The target was lysozyme: MPPGELRMGDLGLDLIRHFEGFESEAYQDSVGVWTIGYGHTSNVRSGMVVTDGEAAQLLRGDVRDSAVAVQRRVEVPMLQQEFDALVSWTFNLGQGNLKASTLLKELNAGEHGKVPNEMRRWTRAGGEILDGLVRRRNSEANLWATGELKFDA

The starting nanobody, numbered sequentially along its chain, was: QVQLQESGGGLVQAGGSLRLSCAASGRGVHLRNAAWFRQTPGKEREFVAAIIGRFADTLYADSVKGRLTISRGNAKNTVSLQMNVLKPDDTAVYYCAAFRNLDFDFDAYWGQGTQVTVSS

Backbone model:
């Protein structure tokens, strides 16, 4: 299917929700940014409360820019599961990293089979491999390859 | 803005233990991404340990593995560093840092530091 015809599906959103976690009450993150739901930060104030359903709607809005970036930069047909996985990956790592990635180059050359391993390479922060990023990349690579969500412990 | 305050430093004999604590000020702060660094006079700050993300992934400098343990405190705005089998080389000012994770090109907020002195 052409990337421009794809939209973020429930499996991609469920993957993000697993790793972001749900918080019903507004809190400040480690650097003082007001946050609620599944990592939502726009117009969040002390004392705000959301239901899981409201937080899920906020997340749909929050992933839109990443979904658009994938639609625009991928030049080859994709499966829904591949789109969902790459939007999740882009949401977590940013559009700049998508643009600069070997992943995108290989995908646009029609090498869909190489994408899972290219996803798994993005596990570092501050020069160190983080187990949480390893787990997240593995779930995204598995969704790409199999169409199923799998979460390592 | 998040402000950090370390506590728990002091003088201890080699082989002893200390527990450092770091508390973030501010309403409703969840200190999910935090690290400990240490510094001796005339040297740059040295990474000690970090705890990151909702799953509390931990990272340790090789020099402290198996002796020091970072954990979140009972309150969501705190982190702790349990220091066991202390050596004179562990003598330093220990700093708590809070940061945004993922790429560590980060706006880190630093505490004032707490002195740890390990005598032989």
């Amino acid at each position: 299917m052409p990337p421009g015809e794809l939209r973020m599906g429930d499996l991609g959103l469920d993957l993000i929700r697993h790793f972001e976690g749900f918080e019903s009450e507004a809190y400040q993150d480690s650097v003082g940014v007001w946050t609620i739901g599944y990592g939502h930060t726009s117009n969040v104030r002390s004392g705000m409360v959301v239901t899981d359903g409201e937080a899920a709607q906020l997340l749909r809005g929050d992933v839109r820019d990443s979904a658009v970036a994938v639609q625009r930069r991928v030049e080859v047909p994709m499966l829904q599961q591949e789109f969902d996985a790459l939007v999740s990956w882009t949401f977590n790592l940013g559009q700049g990293n998508l643009k600069a990635s070997t992943l995108l180059k290989e995908l646009n050359a029609g090498e869909h089979g190489k994408v899972p391993n290219e996803m798994r390479r993005w596990t570092r922060a501050g020069g160190e491999i983080l187990d949480g990023l390893v787990r997240r990349r593995n779930s995204e690579a598995n969704l790409w390859a199999t169409g199923e969500l799998k979460f390592d412990a | 803005q998040v402000q950090l305050q370390e506590s728990g430093g002091g003088l201890v004999q080699a082989g002893g233990s200390l527990r450092l604590s770091c508390a973030a000020s501010g309403r409703g702060v969840h200190l999910r991404n935090a690290a400990w660094f240490r510094q001796t006079p005339g040297k740059e700050r040295e990474f000690v340990a970090a705890i990151i993300g909702r799953f509390a992934d931990t990272l340790y400098a090789d020099s402290v593995k198996g002796r020091l343990t970072i954990s979140r405190g009972n309150a969501k705005n705190t982190v702790s560093l349990q220091m066991n089998v202390l050596k004179p080389d562990d003598t330093a000012v220990y700093y708590c840092a809070a940061f945004r994770n993922l790429d560590f090109d980060f706006d880190a907020y630093w505490g004032q530091g707490t002195q740890v002195t390990v005598s032989s």

All structures and binding changes described here were predicted by a computational model, and none was measured.

Variant 1 combined D57F, L102T and Y109V and was predicted to weaken binding greatly. Binder D57 had formed a salt bridge with target R135 and a hydrogen bond to the target G132 backbone, which phenylalanine's side chain cannot do. Binder L102 and Y109 had rested on target L133 and V31. The variant could not be placed reliably, leaving the cause uncertain, and the starting design remained the running best.

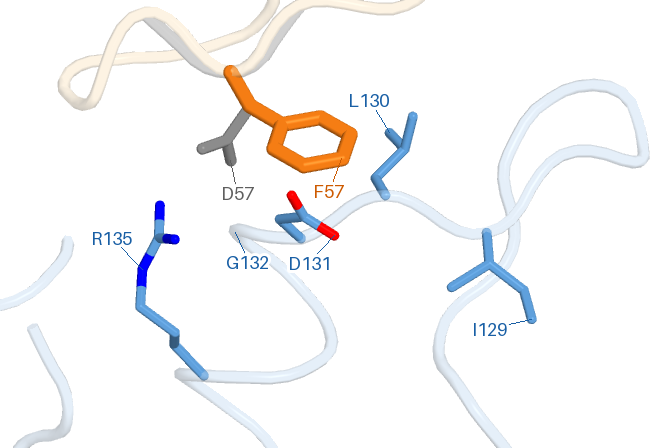
D57F, laid onto the earlier pose, near target D131, G132 and R135, with the old side chain gray, the new one orange and target residues blue. Only one of the repeated predictions is pictured each time, with dashes for its possible hydrogen bonds; the text follows the consensus of the predictions, so the two can differ.

Variant 2, with H30I, R54P and F55D, was a poorer predicted binder. I30 kept the histidine's contacts and added packing on target E23. In CDR2, P54 lost the hydrogen bond to the target H18 backbone, and D55 lost the packing on target F19. These losses probably outweighed gains elsewhere, including a salt bridge from binder K76 to target E23.

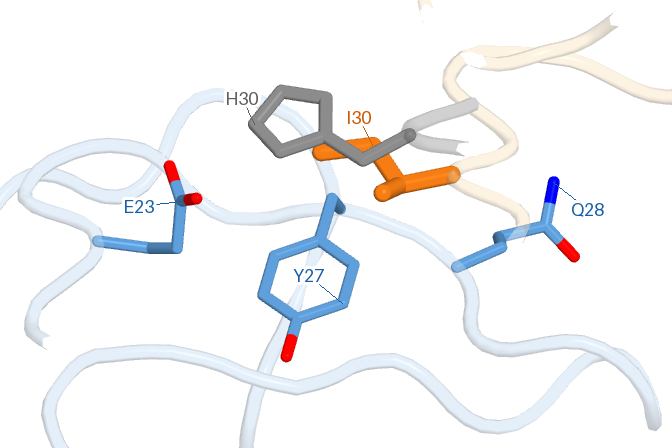
H30I beside target E23, Y27 and Q28.

Variant 3 introduced N101G, L102Y and A108L and was predicted to boost binding greatly. L102 had touched only target L133, whereas the larger Y102 spread across target A125, L130 and L133 and made a backbone hydrogen bond with target G126. Neither G101 nor L108 held a steady contact, so the ring seemed the likeliest contributor, although glycine's flexibility may have helped CDR3 settle. All three mutations were carried forward in the new running best.

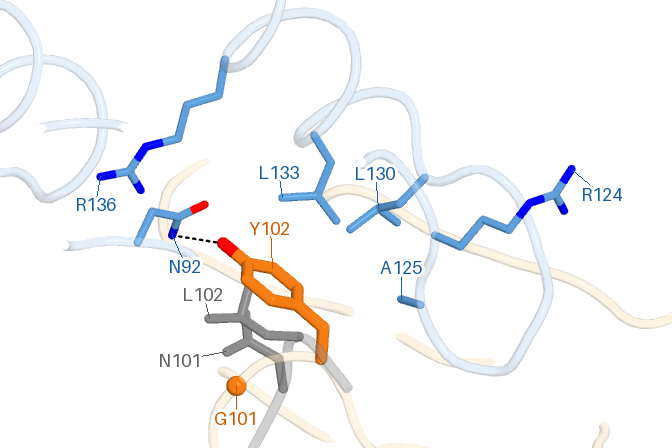
L102Y and N101G with target N92, A125, L130 and L133.

In variant 4, G28T, H30R and F106E were predicted to be tolerated, with binding about unchanged. T28 added a hydrogen bond to target Q28 and packing on target W34, while R30 formed a salt bridge with target E23. Position 106 had no lasting contact before or after. The contacts did not explain the absence of a gain, and the mutations were not kept.

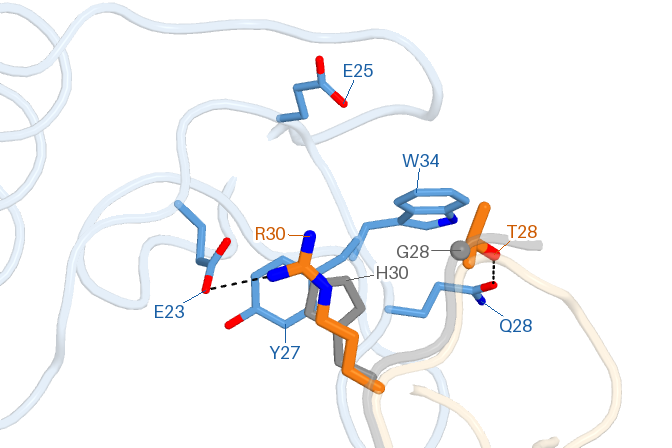
H30R and G28T with target E23, Y27, Q28 and W34.

Variant 5 carried H30R, R54P and F104P and was much less likely to bind, by the model. R30 again paired with target E23, but P54 gave up the bond to target H18, and neighboring binder F55 came off target F19. P104 lost the phenylalanine's packing on target A125 and G126. Proline restricts the backbone, so both loops may also have been distorted.

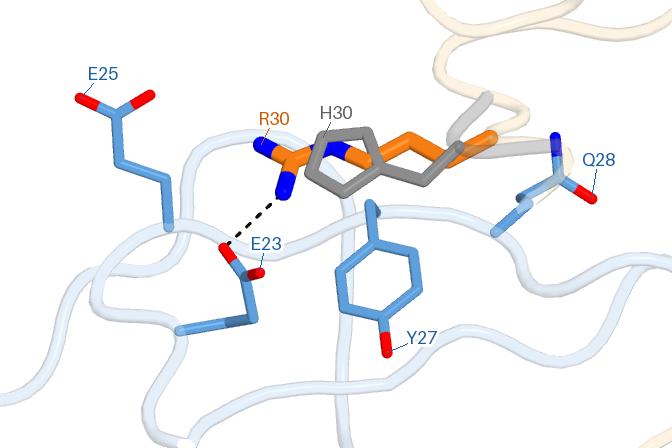
H30R near target E23, E25, Y27 and Q28.

Variant 6, comprising G28T, H30R and F104P, was predicted to diminish binding. CDR1 gained the same contacts as in variant 4, but P104 no longer engaged the target, and binder L59 and Y102 both slipped off target A125. The comparison suggested that removing the ring at 104 was the costly change.

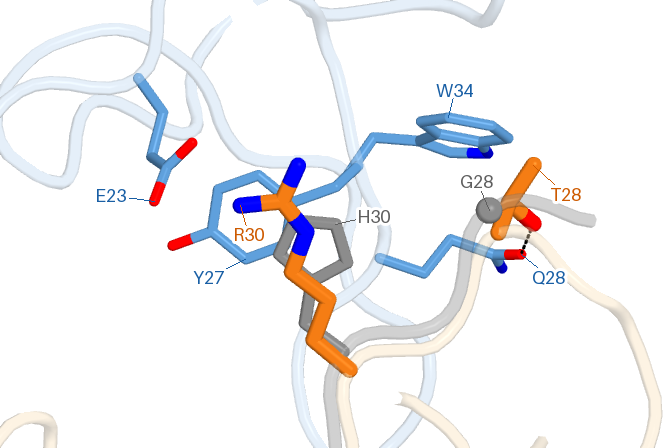
H30R and G28T beside target E23, Y27, Q28 and W34.

Variant 7 joined H30R, F104P and F106E and was a poorer predicted binder. The R30 salt bridge formed, and P104 still reached target A125, but not target G126. Binder L59 and Y102 again lost target A125, suggesting that F104 helped organize the packing around it.

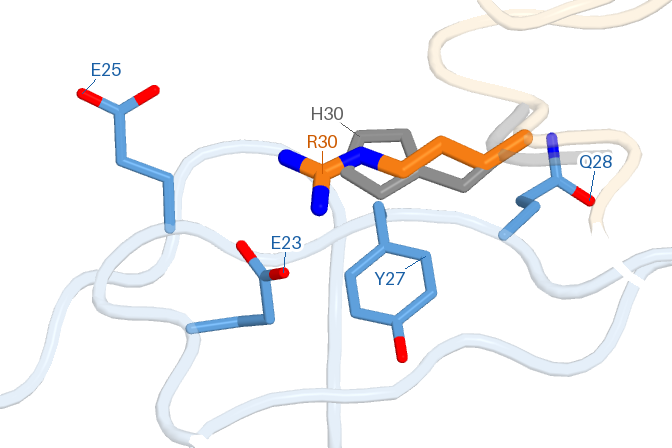
H30R with target E23, E25, Y27 and Q28.

In variant 8, H30I, R54P and Y102A were predicted to be severely damaging. Alanine kept none of the tyrosine's contacts with target A125, G126, L130 and L133. P54 still lay against target E20 and G21 but lacked the bond to target H18. The extra packing of I30 on target E23 apparently could not compensate.

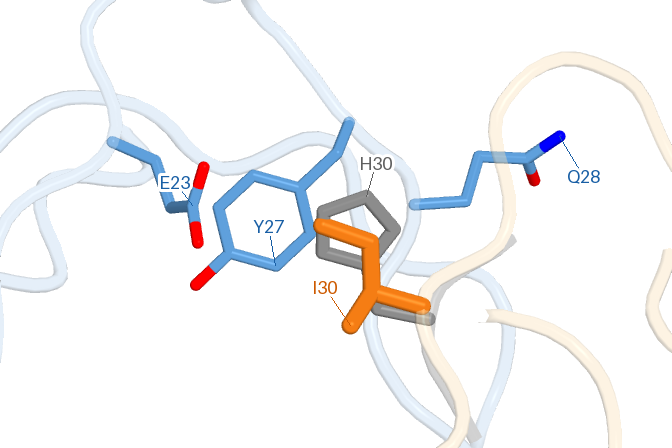
H30I near target E23, Y27 and Q28.

Variant 9 brought L31F, I52A and R100N and was predicted to weaken binding sharply. F31 sat on target S30 as leucine had, but the small A52 only grazed target L130. The shorter, neutral N100 lost the salt bridge to target D29 and most of the contact with target V31. Either shortening could have accounted for the decline.

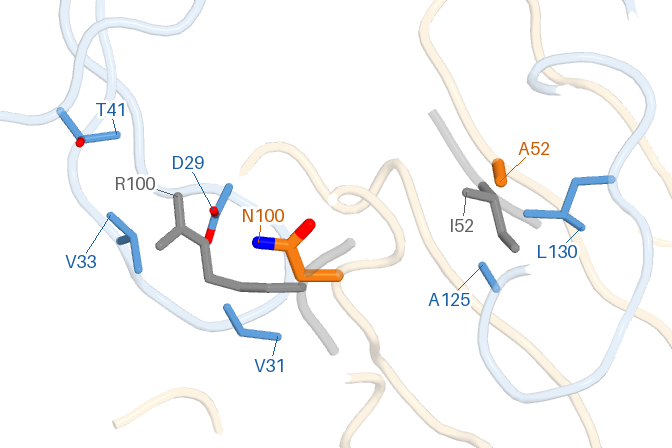
R100N and I52A with target D29, V31 and L130.

Variant 10, with G26I, R54N and A98Y, was a far poorer predicted binder. The model found no dependable binding geometry, so new contacts could not be read. Binder G26 had only brushed target Q28, R54 had bonded to target H18, and A98 had fitted against target S30, where a tyrosine may have been too bulky.

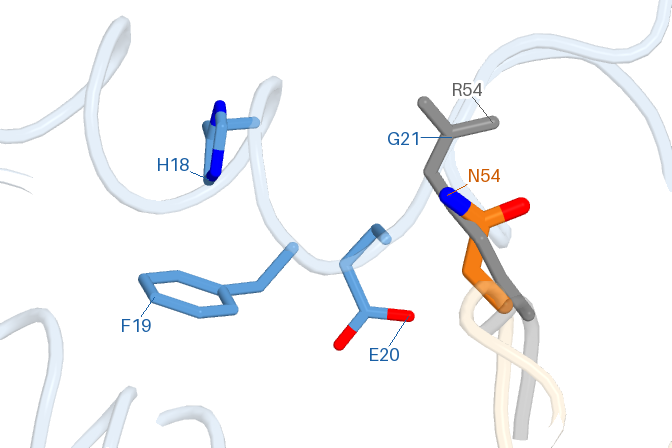
R54N with target H18, F19, E20 and G21.

Variant 11 combined R27L, L31K and A98S and was far less likely to bind, by the model. Its position on the target was uncertain. Binder R27 had contacted target Q28 and W34, while L31 and A98 had both rested against target S30. Burying a charge and a hydroxyl there may have been costly, but the mutations could not be separated.

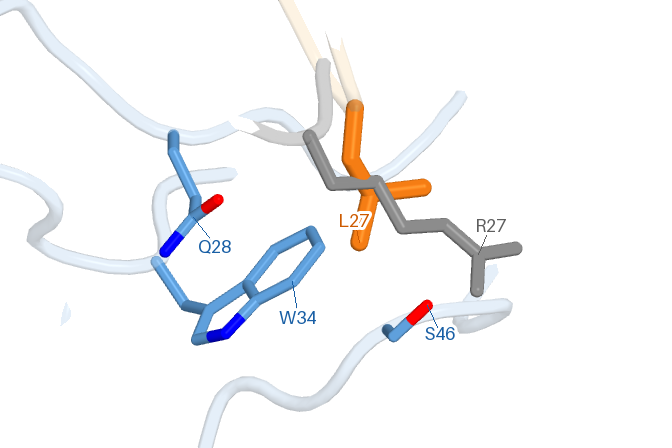
R27L with target Q28, W34 and S46.

In variant 12, N33H, R100Y and Y102M were predicted to diminish binding greatly. No trustworthy complex emerged to show why. All three original residues had held the target: N33 through a hydrogen bond to target S30, R100 through its salt bridge to target D29, and Y102 through broad hydrophobic packing.

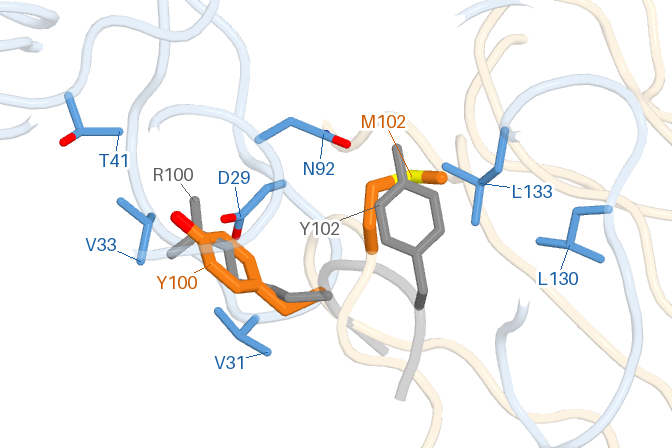
Y102M and R100Y with target D29, V31, L130 and L133.

Variant 13 introduced H30M, F55Q and Y102F, which were predicted to be tolerated, with no clear change in binding. M30 added packing on target E23, and Q55 exchanged contact with target F19 for a hydrogen bond to target R135. F102 settled on target L93 and L133, suggesting that a ring could serve without the hydroxyl. Binder R54 lost its bond to target H18, so that bond appeared dispensable in this setting. Variant 3 remained the running best.

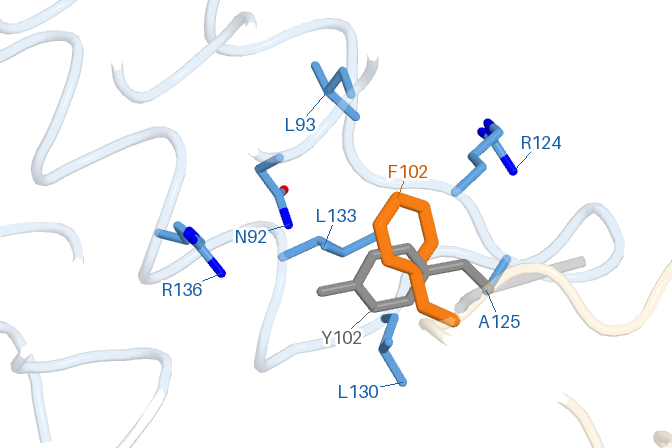
Y102F among target N92, L93, A125, L130 and L133.

Variant 14, carrying I52F, R54N and F104R, was a much poorer predicted binder. F52 extended its packing from target L130 to D131 and G132, and N54 preserved the arginine's contacts. However, R104 abandoned target A125 and G126, while binder D57 and L59 lost target L130 and A125, respectively. Loss of the ring at 104 was again a plausible cause, perhaps compounded by crowding at 52.

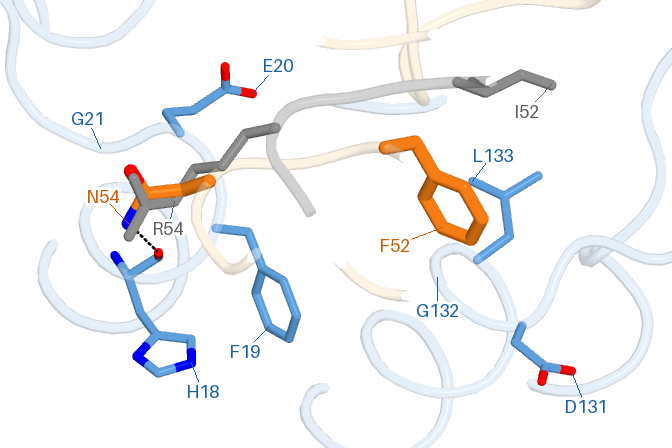
R54N and I52F with target H18, E20, G21, D131 and G132.

In variant 15, G26S, R32T and D57N were predicted to be highly damaging. Position 26 stayed at the margin of the interface. T32 retained a backbone hydrogen bond to target S30 but lost the salt bridge to target E23, and N57 replaced the salt bridge to target R135 with hydrogen bonds to target R135 and G132. Neutral contacts seemed a poor substitute for one or both charge pairs.

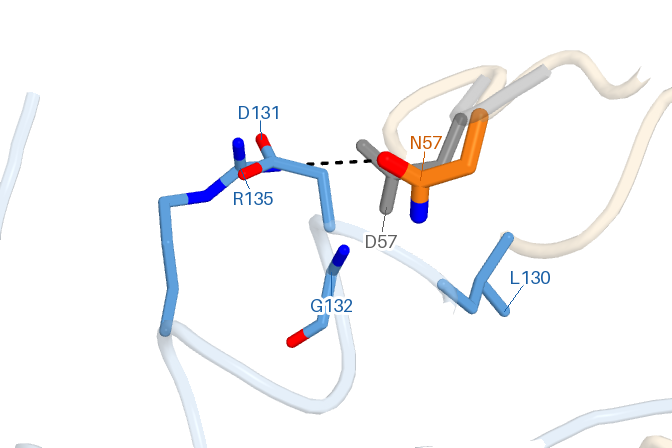
D57N beside target L130, D131, G132 and R135.

Variant 16 combined R54L, F55I and Y102G and was predicted to weaken binding greatly. L54 lost the bond to target H18 and lay on target G21 and F22, while I55 touched target H18 and F19. G102, having no side chain, left the hydrophobic patch around target L130 and L133. The whole nanobody shifted, and binder V29 and L31 lost their packing, consistent with the removal of an anchor.

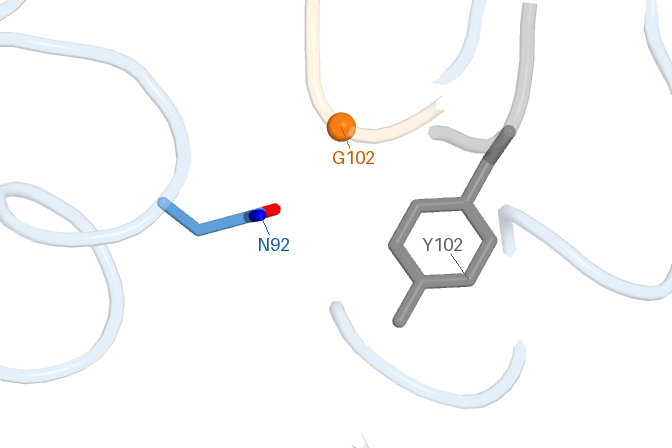
Y102G near target N92, with the old binder laid onto the new pose.

Variant 17, with G28T, H30R and D107P, was predicted to strengthen binding and became the running best. T28 again engaged target Q28 and W34, and R30 paired with target E23. P107 had no stable contact, like the aspartate before it, but binder F104 gained packing on target E128 and binder L108 on target V31. Because the same CDR1 mutations had brought no gain alongside F106E, the proline may have helped by shaping CDR3, although it was never tested alone.

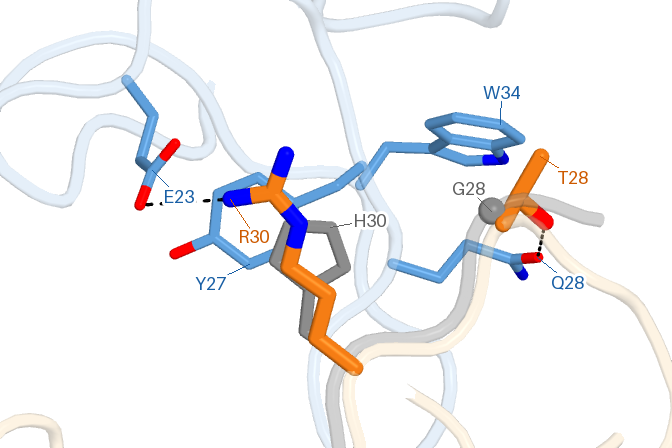
H30R and G28T near target E23, Y27, Q28 and W34.

The best design overall was variant 17, a far better predicted binder than the start, with a confidently modelled interface. It carried G28T, H30R, N101G, L102Y, D107P and A108L. In its complex, Y102 hydrogen-bonded to target N92 and rested on target L130 and L133, while R100 touched target V31 without the earlier salt bridge.

Its sequence was: QVQLQESGGGLVQAGGSLRLSCAASGRTVRLRNAAWFRQTPGKEREFVAAIIGRFADTLYADSVKGRLTISRGNAKNTVSLQMNVLKPDDTAVYYCAAFRGYDFDFPLYWGQGTQVTVSS

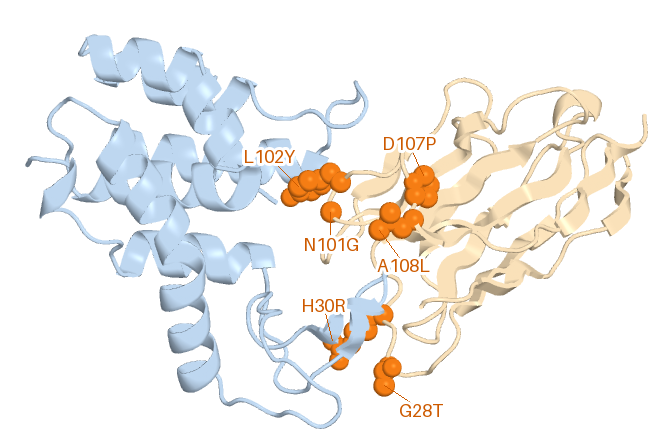
The whole final complex, with the target pale blue, the binder pale orange and side chains that differ from the start as orange spheres.

The predictions favored a binder whose CDR1 backbone bonded to target Q28 and S30, with threonine at 28 reaching target W34. They favored complementary charges: binder R32 and R30 facing target E23, and binder D57 facing target R135, although position 30 also accepted histidine or methionine. The target surface from A125 to L133 was best served by aromatic rings at binder 102 and 104, supported by I52 and L59, in a design whose CDR3 also held G101, P107 and L108. Binder R54 and F55 covered target H18 to G21, with glutamine tolerated at 55 in one combination, and binder R100, L108 and Y109 gathered around target V31.

The predictions disfavored combinations that shrank 52 or 102, removed the ring at 104, neutralized 32 or 57, replaced R54 or R100, or put bulkier or polar side chains at 31 and 98. Every mutation arrived with others, so these preferences remained inferences, but added contacts in CDR1 never made up for a lost aromatic ring at 102 or 104.